Side-chain edits in an antibody Fv against Escherichia coli YdaS

The target, the putative transcriptional regulator YdaS: MKKENYSFKQACAVVGGQSAMARLLGVSPPSVNQWIKGVRQLPAERCPAIERATRGEVLCEELRPDIDWSYLRRSACCSQNMSVKQLNDSNKSSFDHT

The starting Fv: VH: EVQLVQSGAEVKKPGSSVKVSCKASGYTSTSSTDSWVRQAPGQGLEWMGVIYTRFGMPNYAQKFQGRVTITADESTSTAYMELSSLRSEDTAVYYCARTVYTRNDREVYWGQGTLVTVSS VL: NFMLTQPHSVSESPGKTVTISCTRSSGKIEYFDVQWYQQRPGSAPTTVIYEDDKRASGVPDRFSGSIDSSSNSASLTISGLKTEDEADYYCQSSDEYTYGDVFGGGTKLTVL

A model of the two together, with the target as the first chain:
Amino acid sequence: MKKENYSFKQACAVVGGQSAMARLLGVSPPSVNQWIKGVRQLPAERCPAIERATRGEVLCEELRPDIDWSYLRRSACCSQNMSVKQLNDSNKSSFDHT
Amino acid sequence: EVQLVQSGAEVKKPGSSVKVSCKASGYTSTSSTDSWVRQAPGQGLEWMGVIYTRFGMPNYAQKFQGRVTITADESTSTAYMELSSLRSEDTAVYYCARTVYTRNDREVYWGQGTLVTVSS
Amino acid sequence: NFMLTQPHSVSESPGKTVTISCTRSSGKIEYFDVQWYQQRPGSAPTTVIYEDDKRASGVPDRFSGSIDSSSNSASLTISGLKTEDEADYYCQSSDEYTYGDVFGGGTKLTVL
């Protein structure tokens, strides 16, 4: 049995409905409806554009929870990039104890 | 409660333009659309177009493409519909309808209508 | 581009049930949300049903919406008819190609 993609349905509501989402993504309205209803799986490659269209209100992790998004995000965001210059210039900045 | 108040009735000559305003009160939302619908005397509802306020994108019915301009001013919560090159068959009541979306719900509000009469 | 076909008029007695149909000419009706609007004489339209079967705020539960995929149609059902239900009713859905909206021709409901 096909399972509804509730998170993508919410993403559609955030942008102004199914027709608005279809227009924003450049796809047909039936494609959007089929992804909501789970007749077709929402393609993983569309999730970043959907997250951007909702301005982060619906995340890739919600849209396709079966994909290891944390691995992809880890390469972009997981290190704290303390500046060597900031550490050298600090007058005892809070970075001294991290 | 959202209320939509439209500008007053207008009498226009053929070939001129009309600009109808639709001001919302009692609402703040990042996701809404403003649709314009008209109704000729004794006739049904006819969709003219919409603007998706979040993205500033209008979409017009083919019948009105080139004659209609729909805009919105978020700072005043006001939408506008301008119809140019008016003809007698453009005599109608013009309605604005605003759809407000939240994560779990959507509501549609209608303005009171604006009678535009086109006569020579 | 497509059409939504409604009966021109229906009538029924107070207390009875009426169903107003809305048939989509092309594209699958279940792929696009259907709204229903009520317009009483001399008044602006108001929303009765949105997203196929959801009642708008303040609409009595005797109003219901449904979709029939096999006939490619939507229906508005009004049970326990009251004289105040006498109005024109319009369905509305979206176009597959233009992303725009289309209204049905409207149905005049007379309550005897």

The site is mostly helical. It takes in the target's Tyr6 through Gly17, a hydrophobic patch around Val15, Ala20 and Leu24, the adjacent prolines Pro29 and Pro30, and polar residues including Arg23, Gln34, Lys37, Arg55 and Glu57. Binder residues are marked VH or VL and numbered sequentially along each chain, and residues with neither mark belong to the target. All structures and binding outcomes here are computed, not measured.

The first step pairs VH Thr102Ile with VH Asn104Val in CDR-H3. In this variant, predicted recognition of the target is far better than in the starting design. VH Asn104 hydrogen-bonds to the target's Tyr6, whereas valine lies against Tyr6, Lys9 and Gln10. VH Thr102 only grazes Ala13, and isoleucine has no steady contact there. A nonpolar side chain plausibly suits the tyrosine ring and the aliphatic stems beside it, though this step cannot divide the credit between the edits. Both enter the working design.

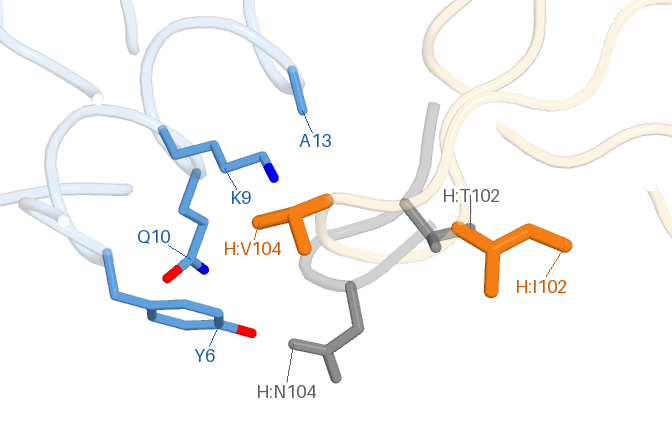
VH Asn104Val and VH Thr102Ile by target Tyr6, Lys9, Gln10 and Ala13, with the old binder laid onto the new pose, old side chains gray, new ones orange and target residues blue. Here and below, any dashes link polar atoms that lie close in one sampled model; the text counts only contacts that most of the models share.

VL Tyr31Asp, in CDR-L1, seems to enhance predicted affinity. The tyrosine rests on the target's Pro30, Gln34 and Val39. Aspartate gives up Val39, keeps the other two and makes a hydrogen bond to Gln34, while VH Arg54 gains contact with Val15. A short hydrogen-bond acceptor may fit the glutamine amide better than a bulky ring does. The edit is carried forward.

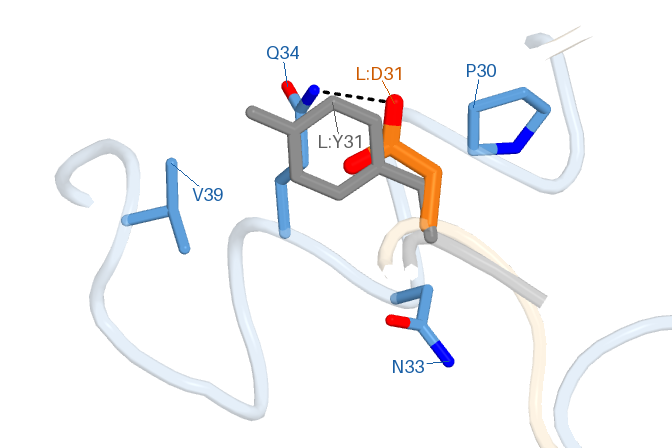
VL Tyr31Asp with target Pro30, Asn33, Gln34 and Val39.

VL Asp95Trp, in CDR-L3, is expected to leave binding about as it is. Either residue only brushes the target's Pro29, so the indole apparently finds little surface to cover. Elsewhere, VH Arg54 gains a hydrogen bond to the Val14 backbone and VL Asp52 loses its salt bridge with Lys37. The working design keeps aspartate.

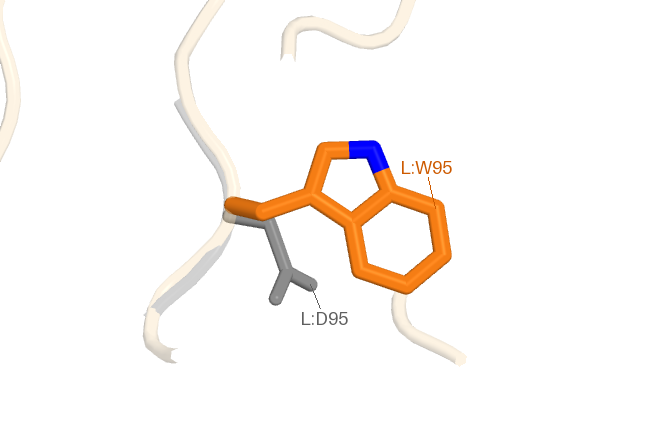
VL Asp95Trp, with no target residue near enough to draw.

The next step combines VH Arg54Asn and VH Met57Glu in CDR-H2, and the variant is modelled as about as good a binder as the working design. The arginine touches the target's Val14 and Val15, hydrogen-bonds to the Thr54 backbone and forms a salt bridge with Glu57, but it also sits near the positive charge of Arg55. Asparagine scarcely reaches Val15. The new glutamate replaces methionine's packing against Arg23 with a salt bridge, and VH Tyr52 and VH Phe55 also settle against Arg23. Gains and losses may cancel, and neither edit is kept.

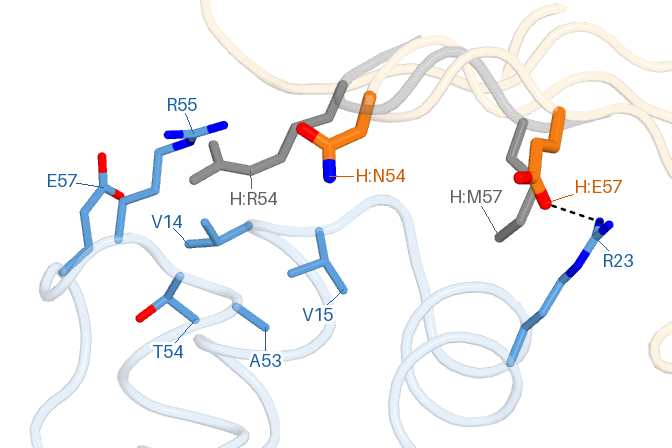
VH Arg54Asn and VH Met57Glu with target Val14, Val15, Arg23, Arg55 and Glu57.

With VH Arg54Tyr and VL Phe32Val together, predicted recognition is essentially intact. Tyrosine retains the contacts with the target's Val14 and Val15, lies against Arg55, and makes hydrogen bonds involving backbone atoms with Ala53 and Arg55. Losing the Glu57 salt bridge may be offset by these contacts and by removing a positive charge near Arg55. VL Val32 touches Pro30 as phenylalanine does, and Arg23 exchanges contact with VH Met57 for contact with VH Phe55. The working design is unchanged.

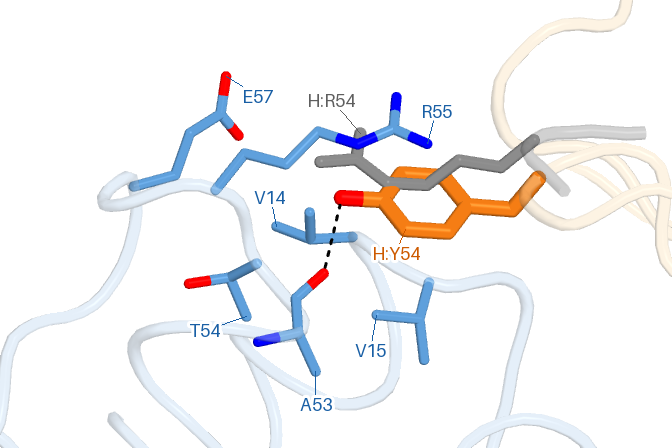
VH Arg54Tyr with target Val14, Val15, Ala53, Thr54, Arg55 and Glu57.

VH Val104Ala seems to diminish computed affinity. Valine spans the target's Tyr6, Lys9 and Gln10, but alanine reaches only Lys9. Contacts shift farther away too, with VL Asp31, for example, no longer resting on Gln34. The likely reading is that this helix face needs more nonpolar bulk than a single methyl group supplies. Valine stays.

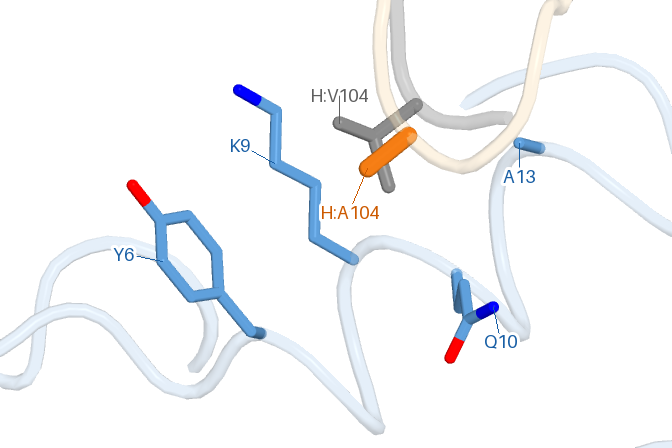
VH Val104Ala with target Tyr6, Lys9, Gln10 and Ala13.

VL Phe32Val on its own is expected to leave binding much the same. Both side chains sit against the target's Pro30, which suggests that a small hydrophobic group covers this proline as usefully as an aromatic ring. VH Arg54 trades its Val15 contact for a hydrogen bond to the Val14 backbone. The edit is not adopted.

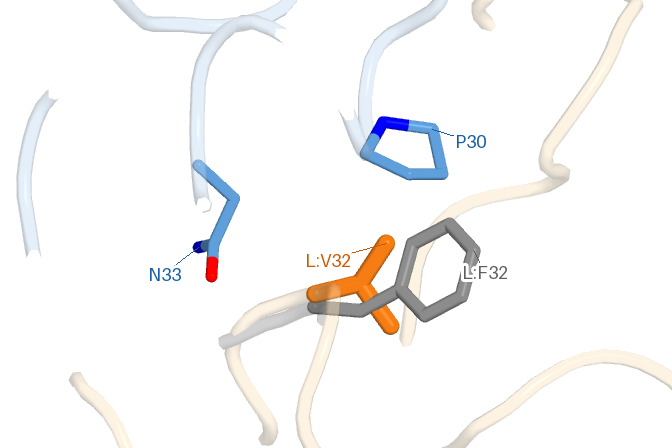
VL Phe32Val with target Pro30 and Asn33.

Combining VL Asp31Gly with VL Phe32Val gives a variant predicted to be a worse binder than the working design. Glycine loses aspartate's packing and its hydrogen bond to the target's Gln34, and merely skims Pro29, Pro30 and Asn33. The valine touches both prolines, but the backbone of VL Glu30 loses its hydrogen bond to Lys37, and VL Glu51 comes near the like-charged Glu4. Since the valine alone makes little difference, the glycine is the probable cause, perhaps also by loosening the loop. Both edits are dropped.

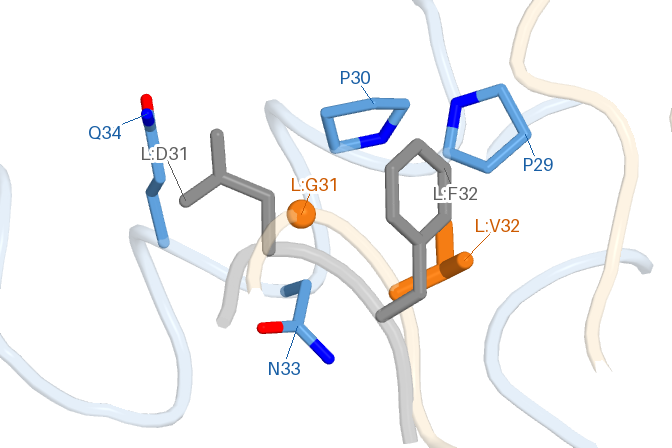
VL Asp31Gly and VL Phe32Val with target Pro29, Pro30, Asn33 and Gln34.

In the VH Ser31Trp variant, modelled recognition of the target is poorer. This CDR-H1 serine lies against the target's Val14, while tryptophan finds no lasting contact. Its neighbors rearrange: VH Tyr52 moves from Ser19 to Gly16, VH Arg54 leaves Val15 and VH Tyr101 leaves Gly16. The indole is probably too large for this spot and disturbs how VH sits. Serine is retained.

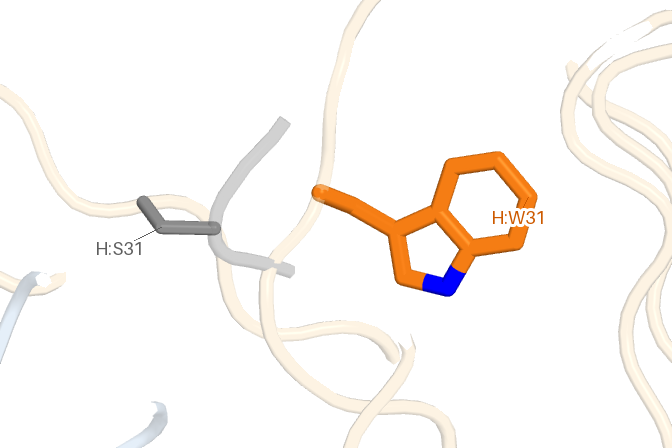
VH Ser31Trp, with the old binder laid onto the new pose and no target residue near enough to draw.

VH Ser31Val seems to leave predicted affinity intact. Valine touches the target's Val14 just as serine does. VH Arg54 exchanges its packing against Val14 and Val15 for a hydrogen bond to the Val14 backbone, and VH Tyr52 leaves Ser19. A modest nonpolar side chain appears to fit without adding anything, and the edit is not kept.

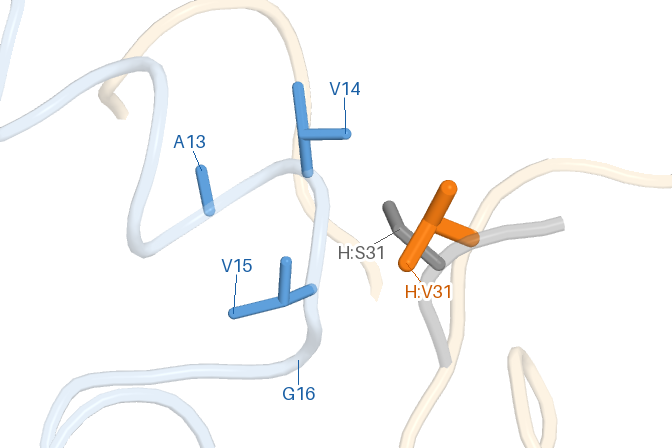
VH Ser31Val with target Ala13, Val14, Val15 and Gly16.

VL Glu30Thr together with VL Asp95Phe is expected to make little difference to binding. VL residue 30 hydrogen-bonds to the target's Lys37 through its backbone, so threonine can keep the bond, and the backbone of VL Phe32 adds another. VL Phe95 hardly meets Pro29, like aspartate and tryptophan at that position. Neither edited side chain appears to carry much of the interface, and neither edit is adopted.

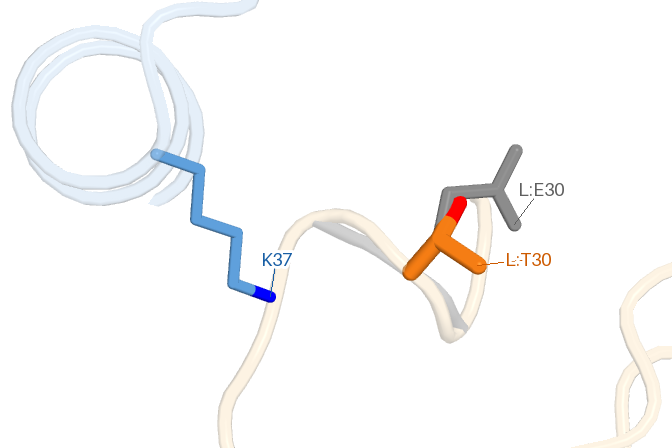
VL Glu30Thr with target Lys37.

The VL Ser94Thr variant, in CDR-L3, is predicted to be a slightly better binder than the working design. Serine makes only glancing contact with the target's Ser19, whereas threonine rests against Pro29. The backbone of VL Tyr99 also gains a hydrogen bond to Ser19. The added methyl group plausibly fills a small gap beside the proline ring. The edit joins the working design.

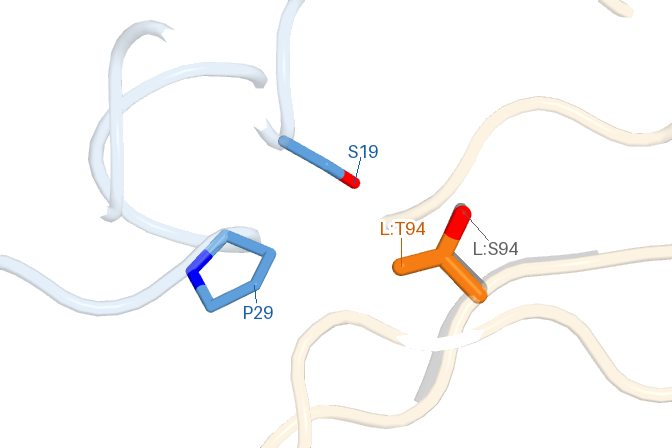
VL Ser94Thr with target Ser19 and Pro29.

In the VL Tyr99Phe variant, computed recognition is about the same. Removing the hydroxyl costs the hydrogen bond to the target's Val27 backbone. The ring still lies on Arg23 and Pro29 and now touches Ala22, and the backbone bond to Ser19 survives. This suggests that the ring matters more than its hydroxyl. Tyrosine stays.

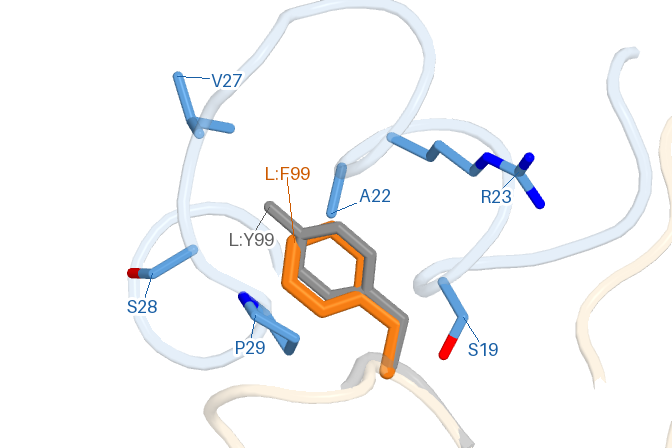
VL Tyr99Phe with target Ser19, Ala22, Arg23, Val27, Ser28 and Pro29.

VH Thr33Ser, in CDR-H1, seems to leave modelled affinity intact. Threonine hydrogen-bonds to the backbone of the target's Gly16, which serine only just reaches. VL Asp33 also loses a salt bridge with Lys37. New contacts from VH Tyr52 to Gly16, VH Phe55 to Arg55 and VH Met57 to Ala20 may compensate, but the contacts do not clearly explain the even result. The edit is not kept.

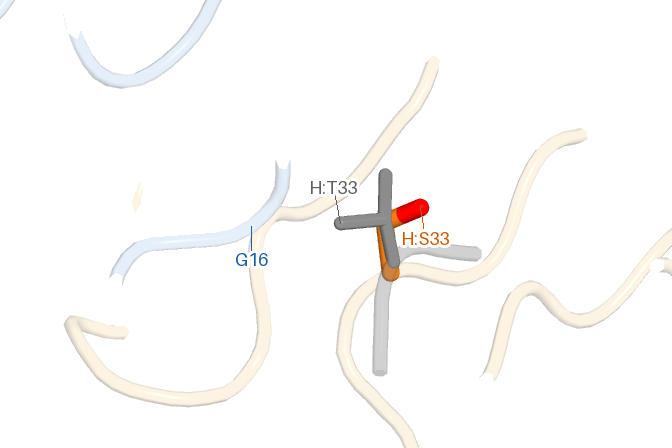
VH Thr33Ser with target Gly16.

VH Ser31Leu is expected to leave binding roughly as is. In the working design the serine now hydrogen-bonds to the backbone of the target's Val14. Leucine packs against that residue instead, while VH Arg54 loses its packing with Val14 and Val15. This looks like an even exchange of polar for nonpolar contact, and serine remains.

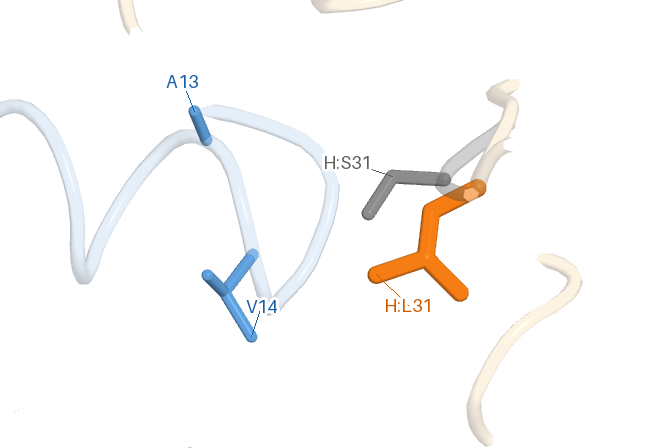
VH Ser31Leu with target Ala13 and Val14.

The best design overall carries VH Thr102Ile, VH Asn104Val, VL Tyr31Asp and VL Ser94Thr. It is predicted to bind far better than the starting Fv, and its interface is modelled with confidence.

Its sequence: VH: EVQLVQSGAEVKKPGSSVKVSCKASGYTSTSSTDSWVRQAPGQGLEWMGVIYTRFGMPNYAQKFQGRVTITADESTSTAYMELSSLRSEDTAVYYCARTVYIRVDREVYWGQGTLVTVSS VL: NFMLTQPHSVSESPGKTVTISCTRSSGKIEDFDVQWYQQRPGSAPTTVIYEDDKRASGVPDRFSGSIDSSSNSASLTISGLKTEDEADYYCQSTDEYTYGDVFGGGTKLTVL

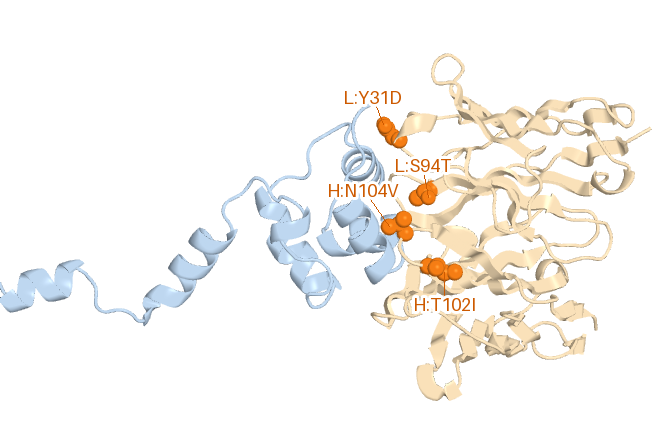
The whole final complex, with the target pale blue, the binder pale orange and the side chains that differ from the start as orange spheres.

Against YdaS, the predictions favor compact side chains matched to the local surface. At VH 104 they favor valine, which covers Tyr6, Lys9 and Gln10, although its gain over asparagine is seen only alongside VH Ile102. At VL 31 they favor a short acceptor such as aspartate for Gln34, and at VL 94, slightly, threonine against Pro29. Around these, VH Tyr52, VH Phe55, VH Tyr101 and VL Tyr99 supply aromatic packing, and VL Asp33, VL Glu51 and VL Asp52 pair with the target's lysines, though of these only VL Tyr99 is varied here.

The predictions tolerate valine at VL 32, phenylalanine at VL 99, and valine or leucine at VH 31. They show no benefit from aromatic residues at VL 95 or from the paired edits that replace VH Arg54. They favor avoiding alanine at VH 104, anything as bulky as tryptophan at VH 31 and, probably, glycine at VL 31.